# Mutational analysis of a minibinder against a hemerythrin-like protein

The target is a hemerythrin-like domain-containing protein from Cytophagales.

Target sequence: MVTWEERFETGFEEIDEQHQSLFNYINDLEECLNDRYFEGPRIEIILNFFQMFCATHFSLEESCMLKEHCSAYEQNKEAHGKFLDYYKKFRVNYKPAKNKEVLLKEFHEVLIKWLVNHIMKIDMKLKKGK

Starting binder sequence: RPSRRAEEILKEMEHRSDYLLNKFLRLKEEVKEKRETDDDDDDEIDDIILASAAKTFREHQEFLDESKALLQ

Folding the sequences together gives this model.
């Protein structure tokens, strides 16, 4: 489980609200692991939601960096692309997998590490006075 | 329990669809007004942002349609 803290705030309200939504997604995914919900419409809708939410959130964040002339724009765009490629591969592997619990647990751990690191190292360059 | 969360997520996707469309339409209007003042410095940046917003909205709608079909 991840908990939102002040240290994650970029100062851009829409971005910060959407980062909080991503933390909620991580926690919802943990609930699926605990309840052993690995197949069916619910998990597919959750995975669709996450893919779409990330794509649109990344677009908003990149646009914000362009408008602000943030030096991290190209770094952020590259990191976002790599993560979406990773996620698409995860989905392709997950659908036919017989070991879905292992894959979902591994993805959940990767997601937590990637998101926290991404916010703290790249997105924080949006913070005012930087 | 499973269907309740799937329905809640689907409603959130529909609300986000409205958000994305409104944001795109507002952005188009802002760019239009900006170009009427002959500000050339940002034309490439504005075009990138508009294209990205349009692309992500189309992708969002595809996933929304897929998710609606799964819940039927």
């Amino acid at each position: 489980m991840v908990t939102w803290e002040e240290r994650f705030e970029t100062g851009f309200e829409e971005i910060d609200e959407q980062h909080q939504s991503l933390f909620n997604y991580i926690n919802d995914l943990e609930e699926c692991l605990n309840d052993r919900y690995f197949e069916g419409p619910r998990i597919e809708i959750i995975l669709n939601f996450f893919q779409m939410f990330c794509a649109t959130h990344f677009s908003l964040e990149e646009s914000c960096m362009l408008k602000e002339h943030c030096s991290a724009y190209e770094q952020n765009k590259e990191a976002h692309g790599k993560f979406l490629d990773y996620y698409k591969k995860f989905r392709v592997n997950y659908k036919p997998a017989k070991n879905k619990e292992v894959l979902l647990k591994e993805f959940h751990e990767v997601l937590i590490k990637w998101l926290v690191n991404h916010i703290m190292k790249i997105d924080m360059k949006l913070k005012k006075g930087k | 329990r499973p269907s309740r969360r799937a329905e809640e997520i689907l409603k959130e996707m529909e609300h986000r669809s409205d958000y994305l469309l409104n944001k795109f339409l507002r952005l188009k209007e802002e760019v239009k007004e900006k170009r009427e003042t002959d500000d050339d410095d940002d034309d490439e940046i504005d075009d990138i942002i508009l294209a990205s917003a349009a692309k992500t909205f189309r992708e969002h709608q595809e996933f929304l349609d897929e998710s609606k079909a799964l819940l039927q």

All structures and outcomes described here are computed predictions, untested by experiment.

## 1. I49L+A53G

The starting design is the initial reference. In its second helix, Ile49 rests against target Ser63, Leu66 and Lys67, while Ala53 has no stable partner. Given I49L+A53G, the model would expect diminished binding. Leu49 retains only target Ser63, and the binder shifts. Leucine may fit less well, or glycine may loosen the helix.

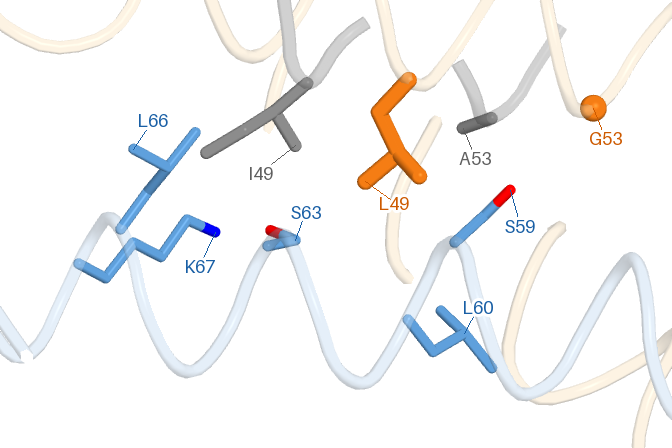
I49L+A53G near target Ser63, Leu66 and Lys67, with old side chains gray, new ones orange and target residues blue. In every panel, a dashed line is a polar contact in that particular model; only those that persist from model to model count as bonds in the text.

## 2. L20M+I49D

Leu20, in the binder's first helix, touches target Thr56, and Ile49 lies against target Ser63, Leu66 and Lys67. If L20M+I49D is made, predicted binding is poorer. The binder moves, and Met20 adds target Gln18, Phe53, His57 and Leu60, but Asp49 abandons isoleucine's partners. Losing that nonpolar packing plausibly outweighs methionine's reach.

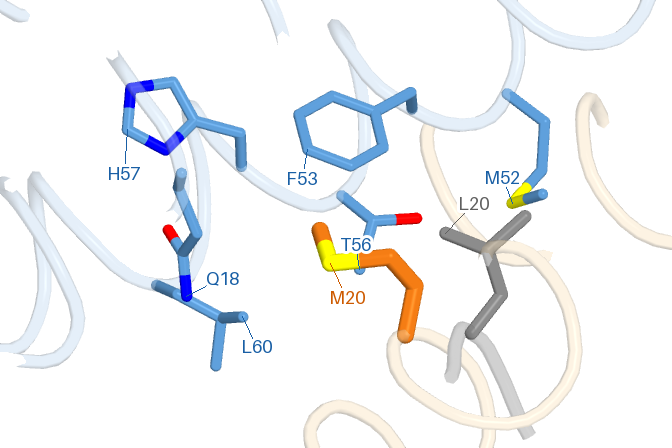
L20M near target Phe53, Thr56 and Leu60, with the old binder superimposed on the new pose.

## 3. R16S

Arg16, in the binder's first helix, lies across target Met52 and Phe53 and hydrogen-bonds to target Thr56. With R16S, the modelled association seems to deteriorate. Ser16 merely grazes target Phe49 and Phe53, and is probably too short to cover this hydrophobic patch.

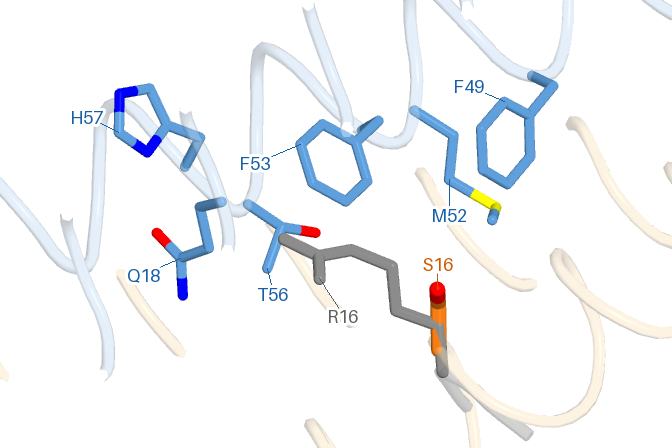
R16S beside target Met52, Phe53 and Thr56.

## 4. P2H+S52P

Pro2, in the binder's N-terminal loop, touches target Tyr37 and Arg42; Ser52, in the second helix, hydrogen-bonds to target Ser59. Given P2H+S52P, weaker binding is expected. Neither replacement finds a lasting partner, and the pose changes. Proline removes the hydroxyl and may distort the helix, although its effect is not isolated.

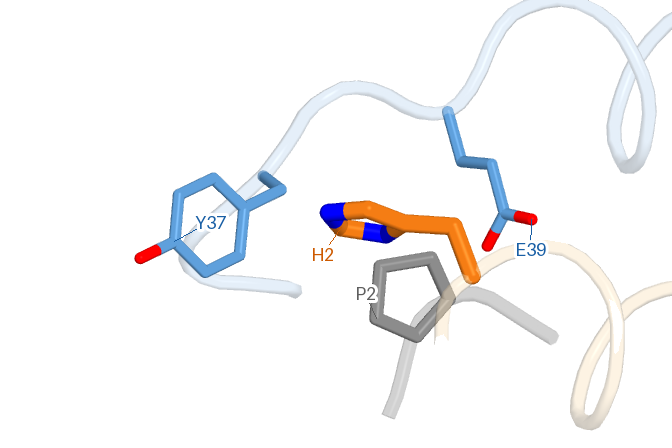
P2H near target Tyr37 and Glu39, with the old binder superimposed on the new pose.

## 5. R1K+E12Q

The binder's terminal Arg1 brushes target Asp35 and Tyr37, and Glu12, in the first helix, leans on target Phe49. If R1K+E12Q is made, predicted binding is comparable. Lys1 has no regular contact, and Gln12 only skims target Tyr25 and Phe49, suggesting that the original contacts contribute little.

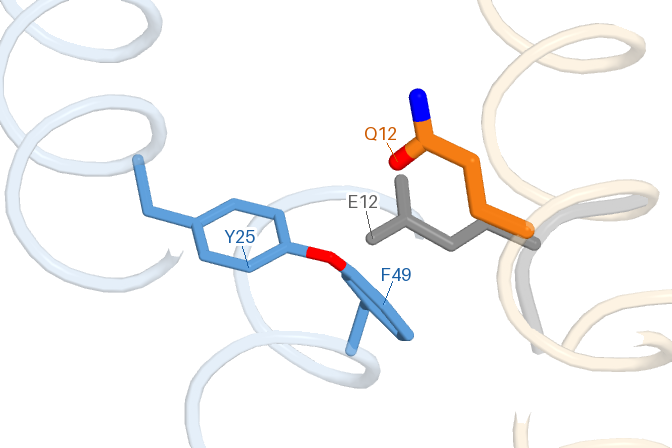
E12Q beside target Tyr25 and Phe49.

## 6. A6L+E66K

Binder Ala6, early in the first helix, grazes target Arg42 and Ile45; Glu66, late in the second, grazes target Asn48. With A6L+E66K, the modelled association seems to hold. Leu6 fits against both of alanine's neighbours, while Lys66 is unengaged. Any gain may be offset, since binder Ile9 loses target Ile45 and Ile46, and binder Ser52 loses its hydrogen bond.

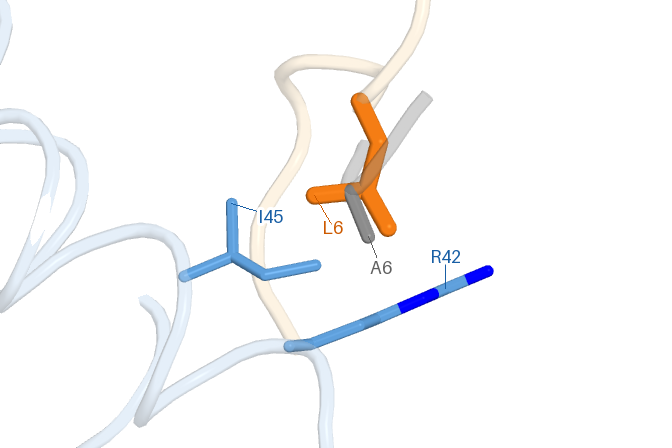
A6L beside target Arg42 and Ile45.

## 7. I45V+S52A

In the binder's second helix, Ile45 touches target Leu66 and Ser52 hydrogen-bonds to target Ser59. Given I45V+S52A, the model would expect reduced binding. Val45 still reaches target Leu66, but Ala52 cannot form the bond, and the binder repositions. The missing hydroxyl may matter, although mutant 6 tolerates losing that bond, and the smaller valine could also contribute.

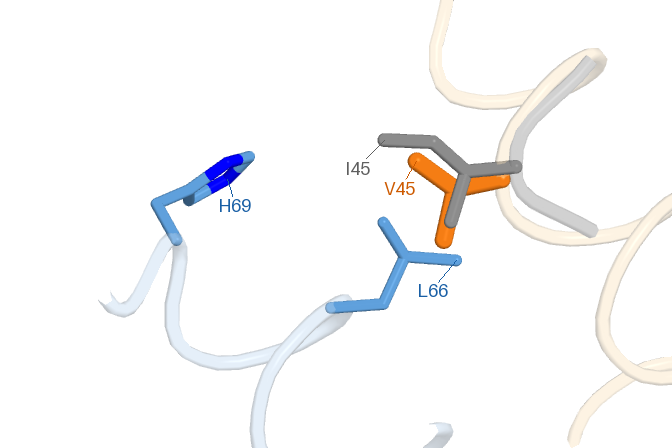
I45V near target Leu66 and His69.

## 8. R16F

Binder Arg16 covers target Met52 and Phe53 and donates a hydrogen bond to target Thr56. If R16F is made, predicted binding is better, and this mutant becomes the reference. Phe16 packs against the same residues, while binder His60 gains a hydrogen bond to target Thr56. Together with R16S, this suggests that the site rewards nonpolar bulk, which a ring supplies without burying a charge.

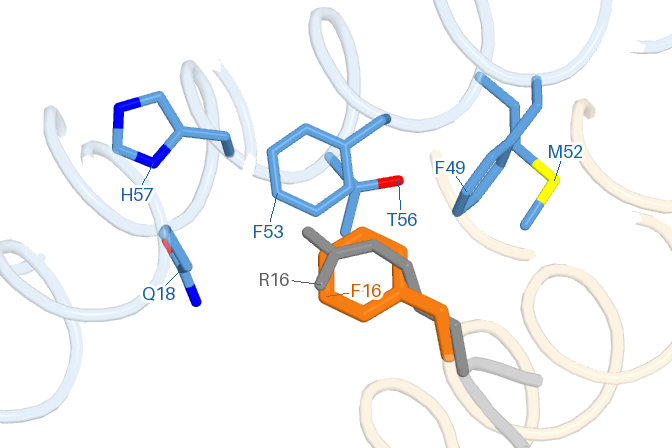
R16F against target Met52, Phe53 and Thr56.

## 9. P2G+L70V

In the new reference, Pro2 has no steady partner, while Leu70, near the C-terminus, meets target Pro41, Glu44 and Ile45. With P2G+L70V, the computed association seems unchanged. Gly2 remains free and Val70 preserves leucine's contacts, so a smaller aliphatic group apparently suffices at this edge.

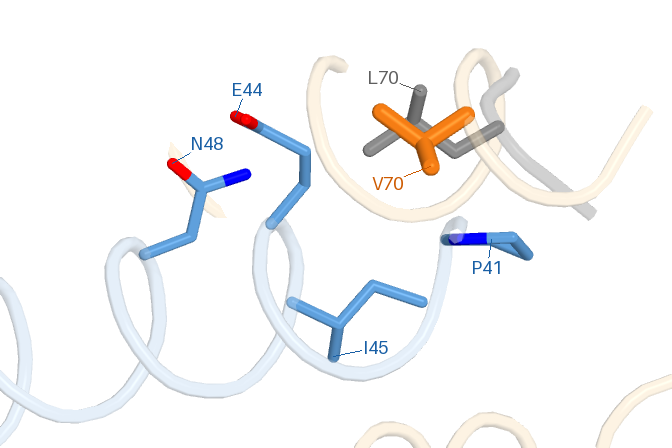
L70V beside target Pro41, Glu44 and Ile45.

## 10. R4I+M13F

Arg4, in the binder's loop, now forms a salt bridge with target Asp28 and a backbone hydrogen bond with target Arg42. Met13, in the first helix, sits against target Asn48, Phe49 and Met52. Given R4I+M13F, the model would expect greatly diminished binding. Phe13 keeps methionine's partners, but Ile4 loses arginine's. A released loop and an ill-fitting ring could both contribute.

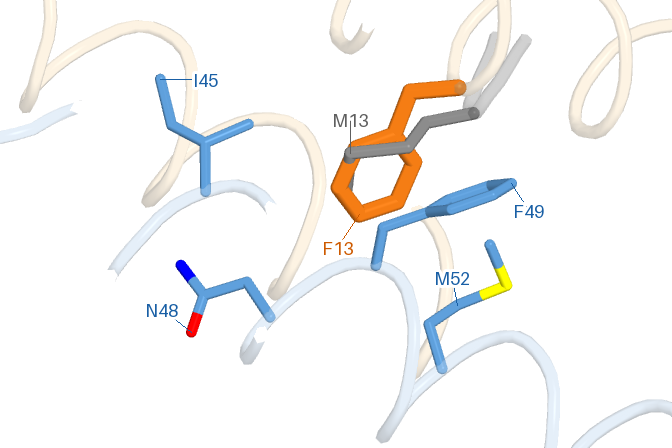
M13F beside target Asn48, Phe49 and Met52.

## 11. R4D+F16N

Binder Arg4 links to target Asp28 and Arg42, and Phe16 covers target Met52, Phe53 and Thr56. If R4D+F16N is made, predicted binding is far poorer. Neither new residue maintains a contact. Aspartate cannot pair with the acidic target Asp28, and asparagine, like serine, probably leaves the hydrophobic patch uncovered.

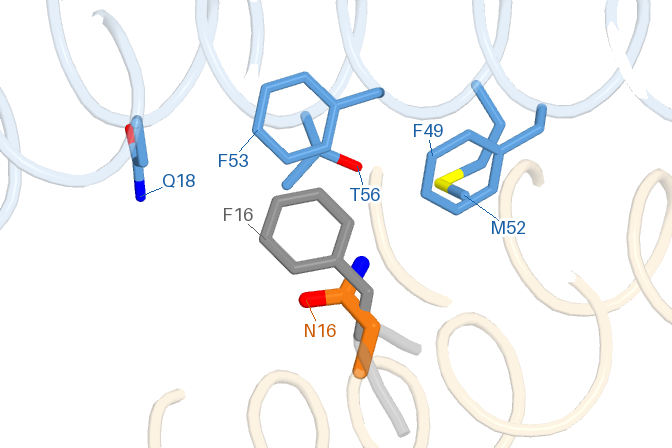
F16N near target Met52, Phe53 and Thr56.

## 12. R4K+E66F

Binder Arg4 engages target Asp28 and Arg42, whereas Glu66 scarcely reaches target Asn48. With R4K+E66F, the modelled association seems to deteriorate sharply. Both replacements lack stable partners, and the binder shifts. Positive charge alone may be insufficient at position 4, though every substitution there comes with a second mutation.

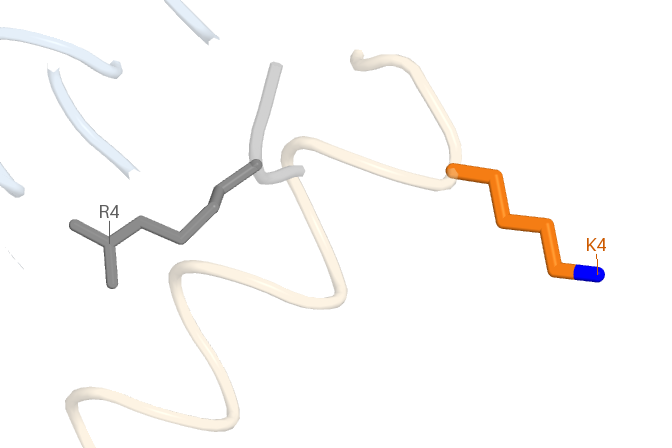
R4K, with the old binder superimposed on the new pose and no target residue close enough to draw.

## 13. R5E+T56V

The binder's loop residue Arg5 has no lasting contact, and its Thr56, in the second helix, touches the target's own Thr56. Given R5E+T56V, the model would expect improved binding, and the pair is carried forward. Val56 packs against target Ala55 and Thr56, while Glu5 stays free. Elsewhere, binder Arg1 pairs with target Glu31 and Phe16 reaches target Phe49. Exchanging a hydroxyl for a methyl plausibly suits target Ala55, although the charge reversal may also help.

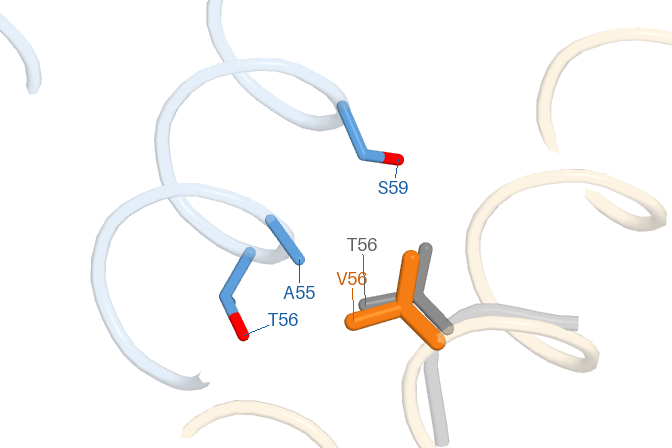
T56V beside target Ala55 and Thr56.

## 14. S67P

Ser67, late in the binder's second helix, touches target Ile45 and hydrogen-bonds to target Asn48. If S67P is made, predicted binding is much poorer. Pro67 makes only glancing contact with either. Lacking both a hydroxyl and a backbone amide hydrogen, proline probably costs the bond and disturbs the helix.

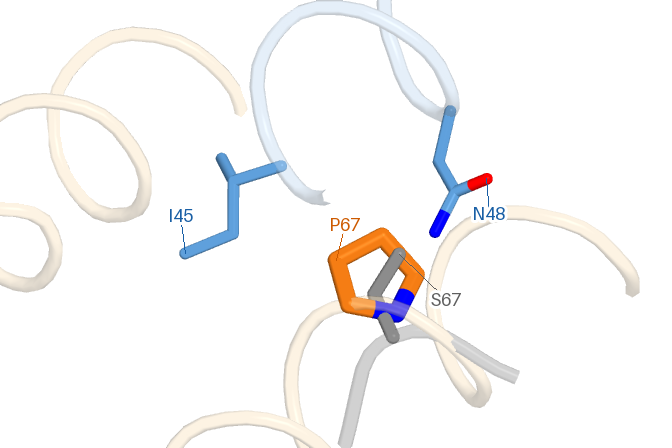
S67P near target Ile45 and Asn48.

## 15. M13F

Binder Met13, now changed on its own, lies against target Asn48, Phe49 and Met52. With M13F, the computed association seems to weaken. Phe13 retains only target Phe49, which binder Ile9 and Glu12 both lose. A rigid ring appears to suit this site less well than flexible methionine, which may also explain part of the decline in mutant 10.

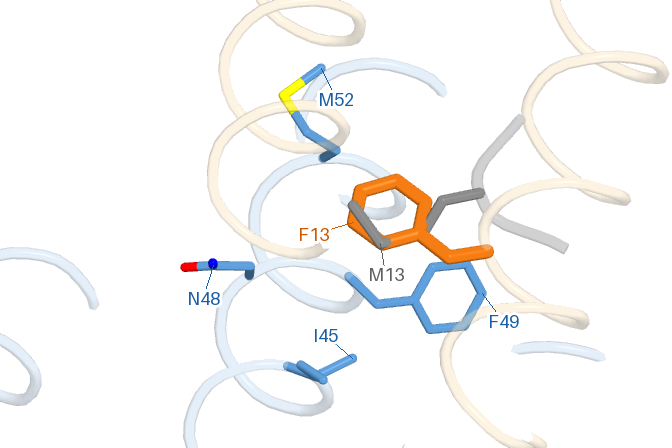
M13F near target Asn48, Phe49 and Met52.

## 16. Y19W+F63L

Tyr19, in the binder's first helix, touches and hydrogen-bonds to target Glu14. Phe63, in the second, lies against target Asn48, Gln51 and Met52. Given Y19W+F63L, the model would expect stronger binding, and both mutations are retained. Trp19 gives up the hydrogen bond but spans target Glu14 and Leu60. Leu63 keeps phenylalanine's partners, and binder Leu64 now reaches target Met52. Broader nonpolar packing may explain the gain, but neither mutation can be credited alone.

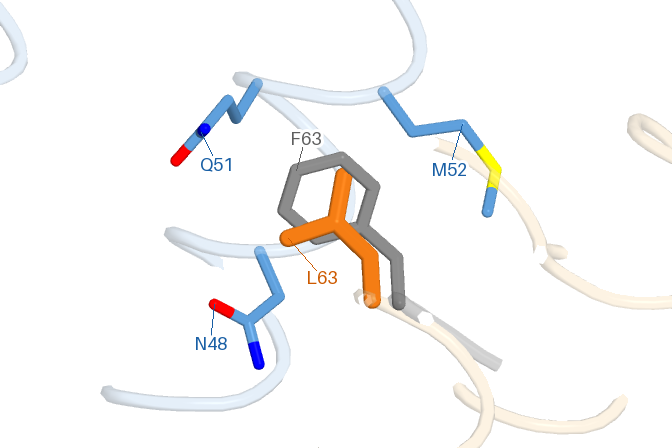
F63L beside target Asn48, Gln51 and Met52.

## What the predictions favor

The best design combines R5E+R16F+Y19W+T56V+F63L and is predicted to bind far better than the starting design.

Final binder sequence: RPSREAEEILKEMEHFSDWLLNKFLRLKEEVKEKRETDDDDDDEIDDIILASAAKVFREHQELLDESKALLQ

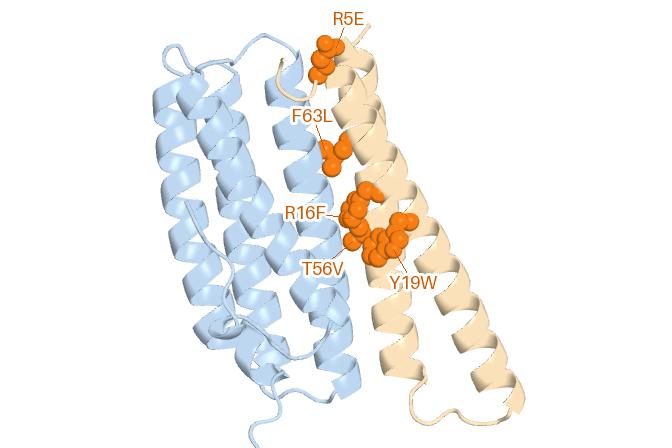
The final complex, with the target pale blue, the binder pale orange and side chains that differ from the start as orange spheres.

The predictions favor close nonpolar coverage of target Phe49, Met52, Phe53 and Thr56. The clearest evidence comes from single mutations in the binder: an aromatic ring suits position 16, whereas flexible methionine is preferred at 13. Binder Trp19, Val56 and Leu63 extend this surface, though each is supported only as part of a pair. Binder Ile45 and Ile49 appear worth keeping against the target's Ser63–Lys67 stretch.

Around this core, the models favor retaining binder Ser67 for its hydrogen bond to target Asn48 and, less certainly, Ser52 for its bond to target Ser59. Binder Arg4 also seems worth preserving, although the final model shows only its backbone bond to target Arg42. Binder positions 1, 2, 6, 12 and 70 appear more permissive. The predictions disfavor small polar residues at binder position 16, phenylalanine at 13, aspartate at 49 and proline within the second helix.